Engineer: The target is a DUF192 domain-containing protein from Pseudomonadota: MTRAGRFGALALAVLWGTASAAASDARLPLRIGPHAFQVELAATPQQRQRGLMGRTHLAADGGMLFVFEQPGRHCFWMHDTPLPLSIAFIDSAGRIASLADMQPRTETPHCPSADVRYALEVRQGEFQRRGITARMQVGGLPQ

The starting nanobody, numbered sequentially along its chain, is: DVQLVESGGGLVQPGGSLRLSCAASESTSSILMMAWYRQGPGEQRELVAVIMSPDNTYYADSVKGRFTISRDNAKNMVYLLMSNLRPEDTAVYYCNRPGEKPWGQGTQVTVSS

Predicted complex (target, then binder):
């Protein structure tokens, strides 16, 4: 607990606890149709495990892009995640395979409908407000 | 419907290693998330590790870097490799699907100081 510093589950939370362990500060611009997002990256195992845990604020055009080394059915959950989120699961070709809204602080698994290489988390409702749906293309994804 | 049976616990000296196993009674091909929990003496059950896919795992801070969760879908098995064990790792270890309620008997791990 005290020994590990603040990443508790880091599992625990990212949530700016010991900020330096947070996801990359570099923002990646993404586009989905006419809509732009400026997202944080979670590309290492440590960044992906931390995700947005503990985070209490996220800009309306902000989010986190998870990048996986291999395509797969990469499930997500809201363990230690107080901010309501929506997720878009994105296949290797950059198309949205499926979307879900996720309830804060729950361990219900949210799994993609197909193999995916990326997942994009944003504030809950932001995909719906913008009319973002399955099969839409996401531009700006890292290789 | 799927029953999960833990095994592989035992008595070990500090710094030692153990591998715990979680056997599913039926096919696990549709089970996408599996987890290990533990409950120490007088403590509440806590989450230890979760595996969703080989490169999508979670570890509690207290075990990160020492424990490794893995799965073998061909054998319907989930494993917890525990290394560099400490007395505070003494607990009954359980596997389950996150969010599910029925708990098995667990497997006791005792790290003697």
């Amino acid at each position: 607990m005290t020994r590990a510093g603040r990443f508790g589950a880091l599992a625990l939370a990212v949530l700016w606890g010991t900020a330096s362990a947070a996801a990359s500060d570099a923002r990646l611009p993404l586009r989905i149709g006419p809509h732009a997002f400026q997202v944080e990256l979670a590309a290492t195992p440590q960044q992906r495990q931390r995700g947005l845990m503990g985070r209490t604020h996220l800009a309306a055009d902000g989010g986190m892009l998870f990048v996986f080394e291999q395509p797969g059915r990469h499930c997500f959950w809201m363990h230690d995640t107080p901010l309501p989120l929506s997720i878009a699961f994105i296949d290797s070709a950059g198309r949205i395979a499926s979307l879900a809204d996720m309830q804060p602080r729950t361990e219900t698994p949210h799994c993609p409908s197909a193999d995916v290489r990326y997942a994009l988390e944003v504030r809950q409702g932001e995909f719906q407000r913008r009319g973002i749906t399955a099969r839409m293309q996401v531009g700006g994804l890292p290789q | 419907d799927v029953q999960l049976v833990e095994s592989g616990g035992g008595l070990v000296q500090p710094g030692g290693s153990l591998r715990l196993s979680c056997a599913a009674s039926e096919s696990t091909s549709s089970i996408l998330m599996m987890a290990w929990y533990r409950q120490g003496p007088g403590e509440q059950r806590e989450l230890v590790a979760v595996i969703m896919s080989p490169d999508n795992t979670y570890y509690a801070d207290s075990v990160k870097g020492r424990f490794t969760i893995s799965r073998d879908n061909a054998k319907n098995m989930v494993y917890l490799l525990m290394s560099n064990l400490r007395p505070e790792d003494t607990a009954v270890y359980y596997c389950n699907r996150p969010g599910e309620k029925p708990w098995g008997q667990g497997t006791q791990v005792t790290v003697s100081s």

Analyst: All structures and effects on binding here come from computation, not measurement.

Engineer: What does D55E do in the binder's CDR2?

Analyst: The predictions show essentially no change. The starting design has no reliable pose. In this candidate, Glu55 lies against the target's Phe68 and Glu69 and forms hydrogen bonds with Arg48 and the backbone of Glu69 and Gln70, but these bring no clear advantage. The start remains the working design.

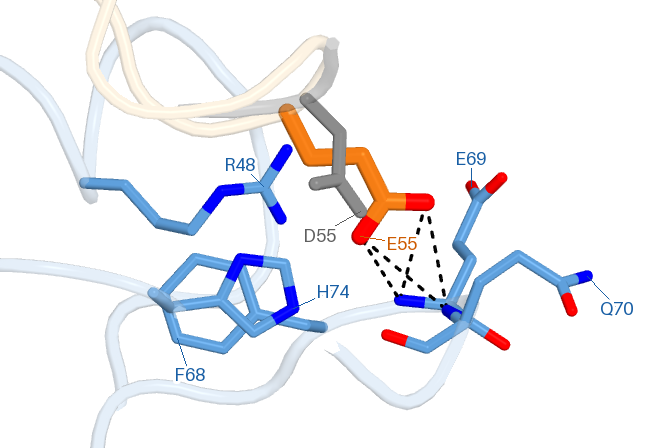
D55E near target Arg48, Phe68, Glu69 and Gln70, with the old side chain gray, the new one orange and target residues blue. Only one of the repeated predictions is pictured each time, with dashes for its possible hydrogen bonds; the text counts only contacts that most of the models share.

Engineer: And Y58F, in the same loop?

Analyst: The outcome is about level. The ring loses its hydroxyl, but neither version docks convincingly, so Tyr58 stays.

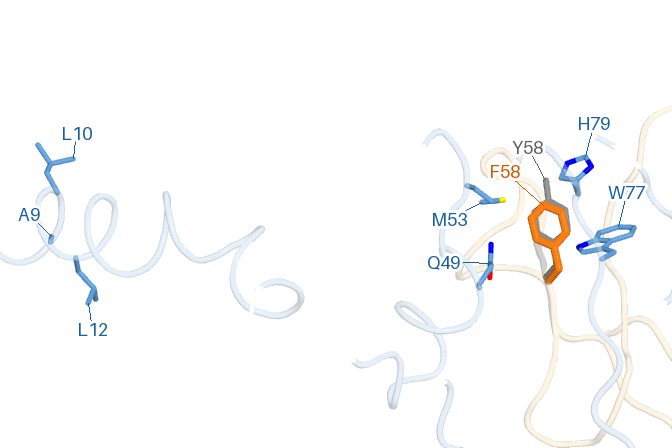
Y58F with target Gln49, Met53, Trp77 and His79.

Engineer: What about Y59T next door?

Analyst: Neither gain nor loss is predicted. Swapping the ring for a small polar side chain leaves the pose uncertain, and the change is dropped.

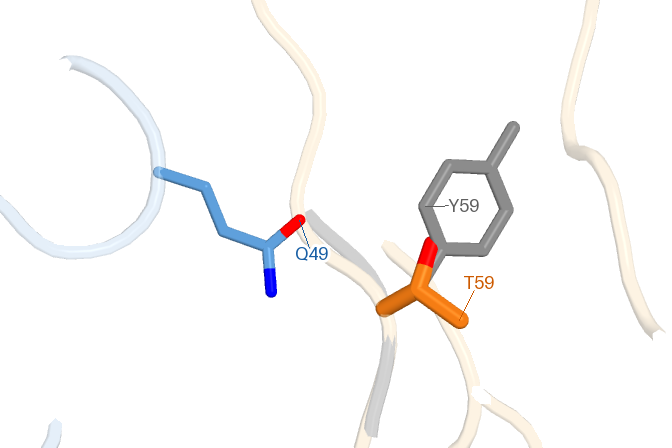
Y59T with target Gln49.

Engineer: How does M52P, also in CDR2, fare?

Analyst: It makes no real difference. Proline restricts the backbone, but there is still no dependable pose to interpret. Met52 stays.

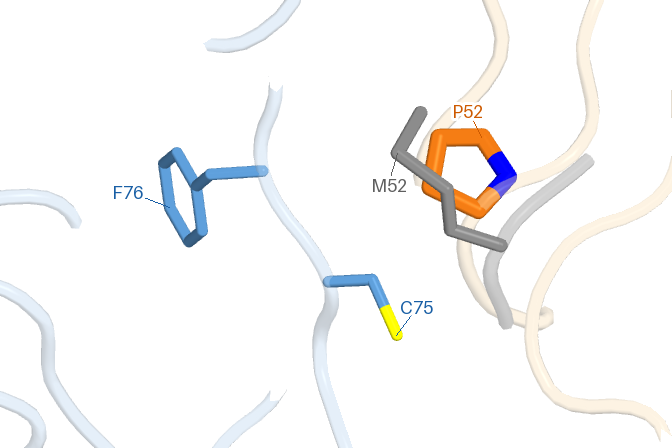
M52P with target Cys75 and Phe76.

Engineer: What happens with P98Y in CDR3?

Analyst: That is a predicted loss, so it is set aside. With the binder's placement uncertain before and after, contacts cannot explain it.

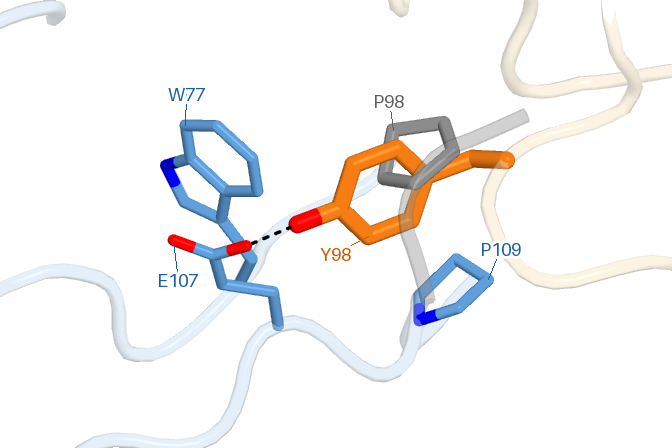
P98Y with target Trp77, Glu107 and Pro109.

Engineer: And P98I?

Analyst: The modelled interface improves. The binder now has a credible pose, with Ile98 resting on the target's Trp77, Glu107 and Pro109. A compact hydrophobic side chain probably suits the tryptophan and proline rings better than bulky tyrosine does. This becomes the working design.

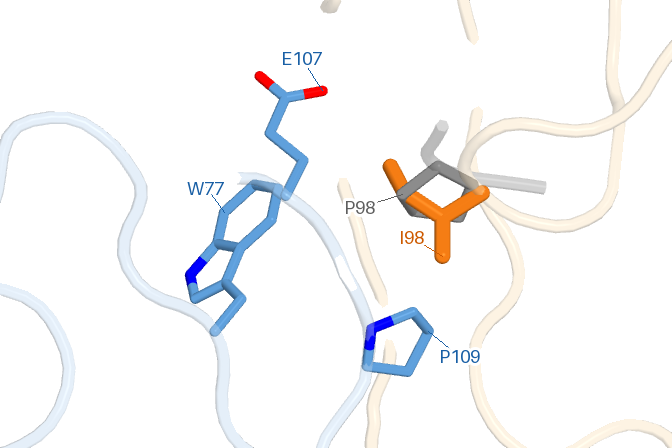
P98I with target Trp77, Glu107 and Pro109.

Engineer: What does D55E do with Ile98 in place?

Analyst: It brings a large predicted gain. Asp55 already hydrogen-bonds through its backbone to the target's Arg48, and through its side chain to the backbone of Glu69. Glu55 keeps both bonds, adds one to the backbone of Gln70, and packs against Phe68, Glu69 and His74. Binder Met52 also gains contact with target Trp77.

The extra reach seems to outweigh sitting near Glu69's negative charge. A change that was neutral earlier can evidently matter once the binder has a settled pose. Glu55 is carried forward.

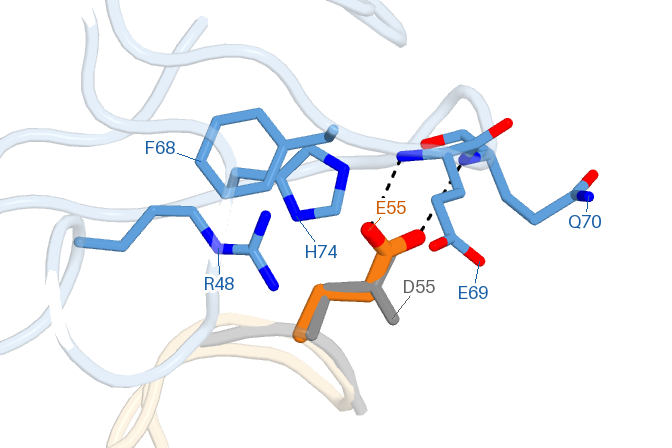
D55E with target Arg48, Phe68, Glu69, Gln70 and His74.

Engineer: What comes of T57I in CDR2?

Analyst: A predicted gain, and Ile57 joins the working design. Both threonine and the more hydrophobic isoleucine only graze the target's Gln49, so the contacts do not account for it.

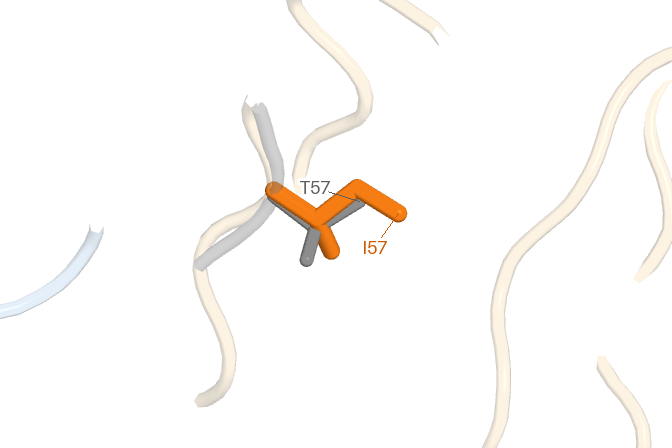
T57I, with no target residue close enough to be drawn.

Engineer: How about S53G, in that same loop?

Analyst: The modelled interface deteriorates sharply. Ser53 hydrogen-bonds to the target's His74 and packs against it, whereas glycine just brushes Arg73 and His74. Binder Pro54 picks up contact with His74, but Glu55 loses it. The serine hydroxyl probably anchors this turn, and glycine may also loosen it. Ser53 is kept.

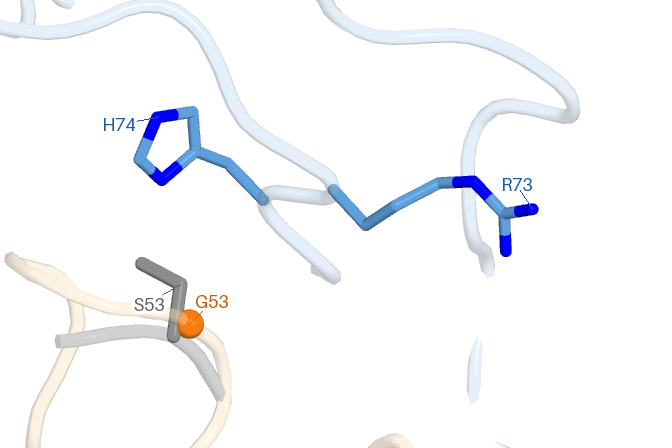
S53G with target Arg73 and His74.

Engineer: Where does M52S lead?

Analyst: To a predicted loss. Met52 makes a backbone-to-backbone hydrogen bond with the target's Cys75 and covers Cys75 and Trp77. Serine instead bonds to the backbone of Arg73 and Cys75 and misses Trp77, while binder Ser53 and Glu55 stop packing on His74. The new polar bonds apparently cannot replace that fit, so methionine remains.

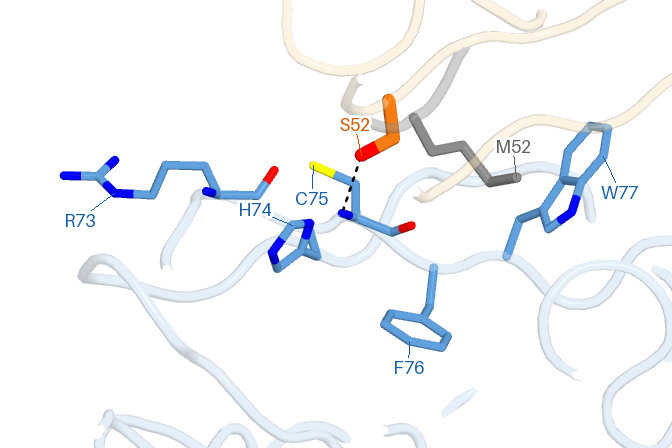
M52S with target Arg73, His74, Cys75 and Trp77.

Engineer: And M52H?

Analyst: The predicted loss is large, and the candidate is dropped. The binder no longer has a trustworthy pose. A rigid, polar ring may fit poorly where flexible methionine lies across target Cys75 and Trp77.

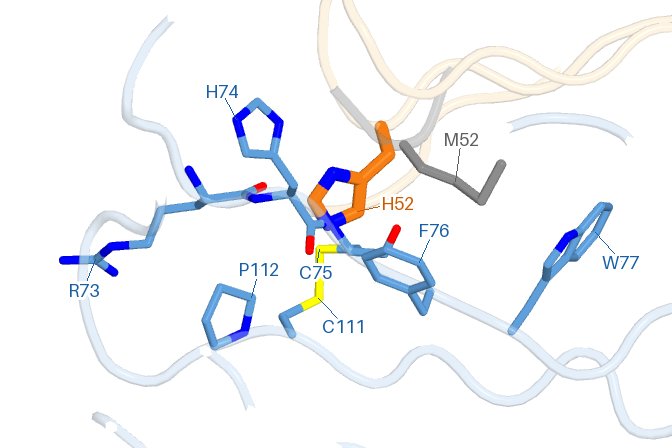
M52H laid onto the earlier design's pose, with target His74, Cys75 and Trp77.

Engineer: What about M52Q, which is closer to methionine in shape?

Analyst: Here the modelled interface deteriorates greatly. Glutamine bonds to the backbone of target Arg73 and Cys75 and packs on His74 and Cys75, giving up Trp77 and the backbone-to-backbone bond. Binder Ser53 and Glu55 both lose their hold on His74. The polar tip seems to draw the loop into a different arrangement, and Met52 stays.

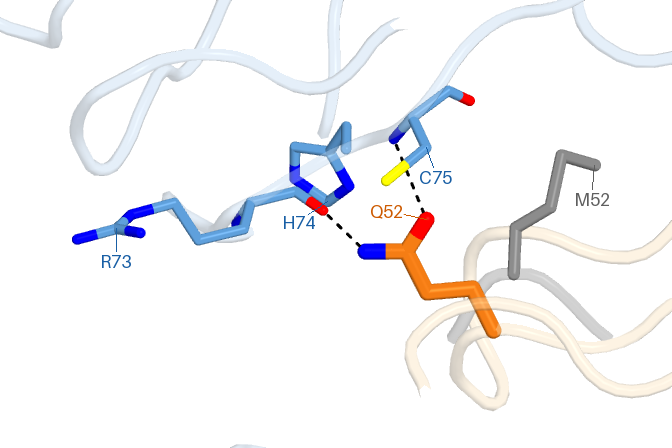
M52Q with target Arg73, His74 and Cys75, the old binder laid onto the new pose.

Engineer: What if E55D restores the original aspartate?

Analyst: That gives a large predicted loss. Asp55 keeps the hydrogen bonds to target Arg48, Glu69 and Gln70, and still touches Phe68 and His74. However, it no longer packs on Glu69, though their like charges are close, and binder Met52 loses its backbone bond to Cys75. The shorter side chain may be able to reach its partners only by displacing the loop. Glu55 is retained.

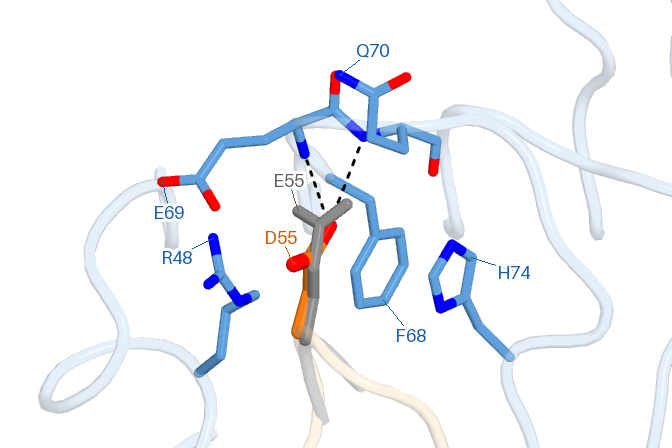
E55D with target Arg48, Phe68, Glu69, Gln70 and His74.

Engineer: How does N56I do, one position along?

Analyst: The modelled interface deteriorates markedly. Asn56 rests on the target's Phe68 and hydrogen-bonds to the backbone of Cys75. Isoleucine touches both Phe68 and Phe76 but cannot make that bond. Binder Met52 also loses its backbone bond to Cys75, and binder Tyr58 leaves Gln49. Despite the aromatic surroundings, a small polar group seems to matter more, so Asn56 stays.

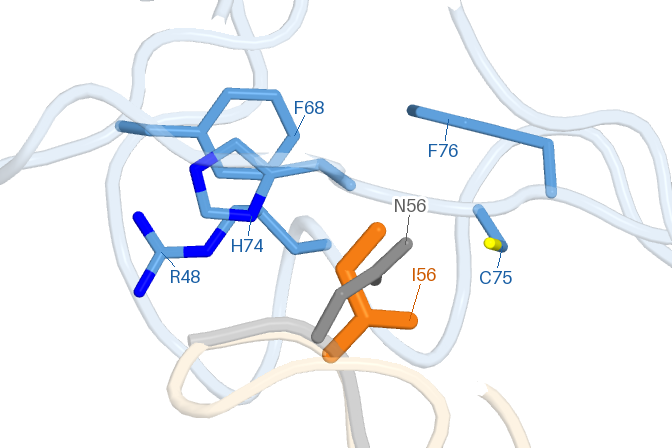
N56I with target Phe68, Cys75 and Phe76.

Engineer: What is the result of M52L?

Analyst: A loss is predicted, and leucine is not adopted. It preserves the backbone bond to target Cys75 and the packing on Cys75 and Trp77, and adds Phe76. Those contacts leave the loss unexplained, although branched leucine may fit less comfortably than methionine.

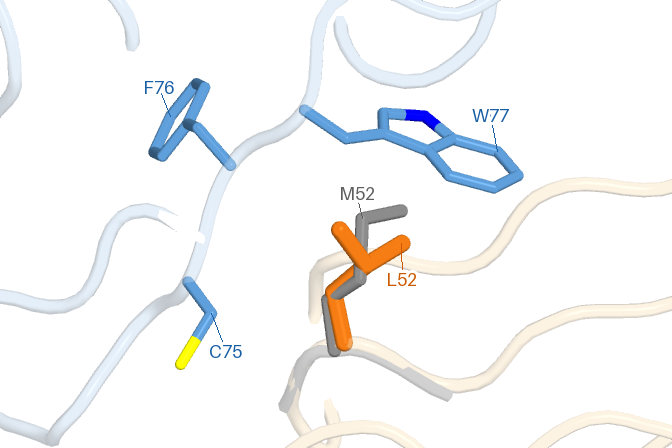
M52L with target Cys75, Phe76 and Trp77.

Engineer: What does Y58F do on the current working design?

Analyst: The modelled interface holds steady. Tyr58 packs against the target's Gln49, Trp77 and His79, with a hydrogen bond to His79. Phenylalanine gives up the bond, keeps the packing and adds target Met53. The hydroxyl looks dispensable, but without a clear gain Tyr58 remains.

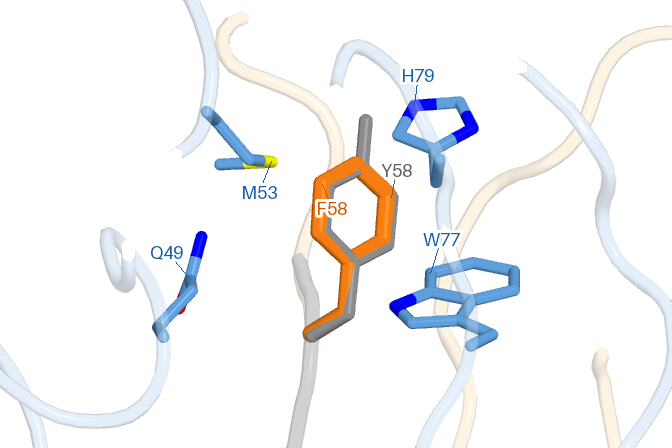
Y58F with target Gln49, Met53, Trp77 and His79.

Engineer: And N56F?

Analyst: It produces a large predicted loss, with no reliable pose left. Phenylalanine cannot reproduce asparagine's bond to the backbone of target Cys75, and its ring may crowd Phe68. Asn56 is kept.

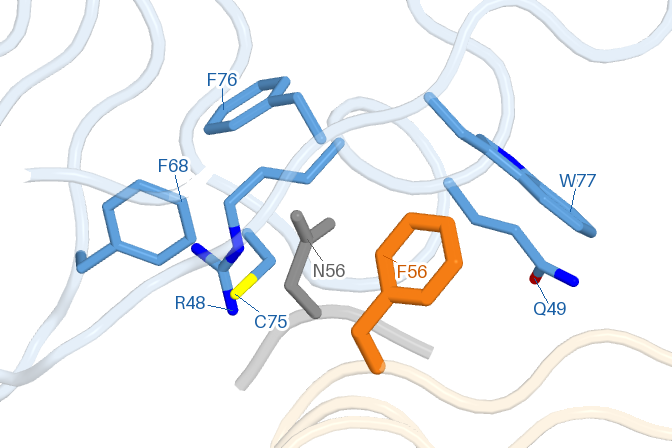
N56F with target Phe68, Cys75 and Phe76.

Engineer: Which design is best overall?

Analyst: The one carrying P98I, D55E and T57I, a large predicted gain over the start, with a confidently modelled interface. Its sequence is: DVQLVESGGGLVQPGGSLRLSCAASESTSSILMMAWYRQGPGEQRELVAVIMSPENIYYADSVKGRFTISRDNAKNMVYLLMSNLRPEDTAVYYCNRIGEKPWGQGTQVTVSS

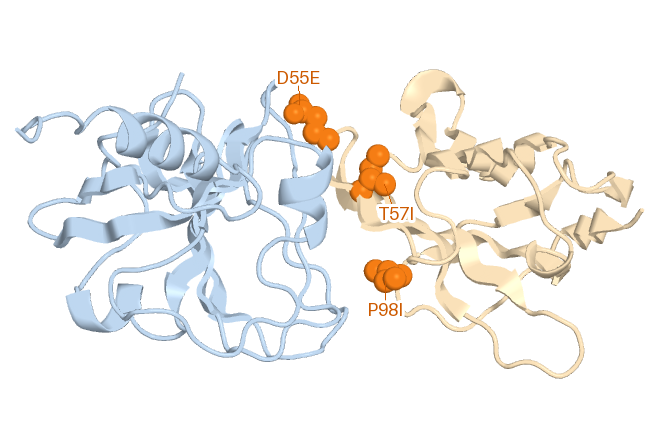
The final complex, with the target pale blue, the binder pale orange and the side chains that differ from the start as orange spheres.

Engineer: So what does this target want from a binder?

Analyst: The predictions favor hydrophobic cover for the target's loop around Cys75, Trp77 and Pro109. Binder Met52 and Ile98 provide it, alongside Leu32, Met33, Leu47 and Val50, whose roles are untested. Position 52 does best with flexible methionine, and 98 with compact isoleucine.

They also favor precisely placed polar groups in CDR2: Ser53 for target His74, Asn56 for the backbone of Cys75, and glutamate at 55, long enough to reach the backbone of Glu69 and Gln70 while packing alongside. Either tyrosine or phenylalanine serves at 58, against target Trp77 and His79, and isoleucine is preferred at 57 for unclear reasons.

In the docked binder, the predictions argue against polar side chains or leucine at 52, glycine at 53, the shorter acid at 55 and bulky hydrophobic residues at 56. Tyrosine at 98 is also disfavored. Added contacts tend not to pay when neighboring residues lose their hold on the target's His74 or Cys75.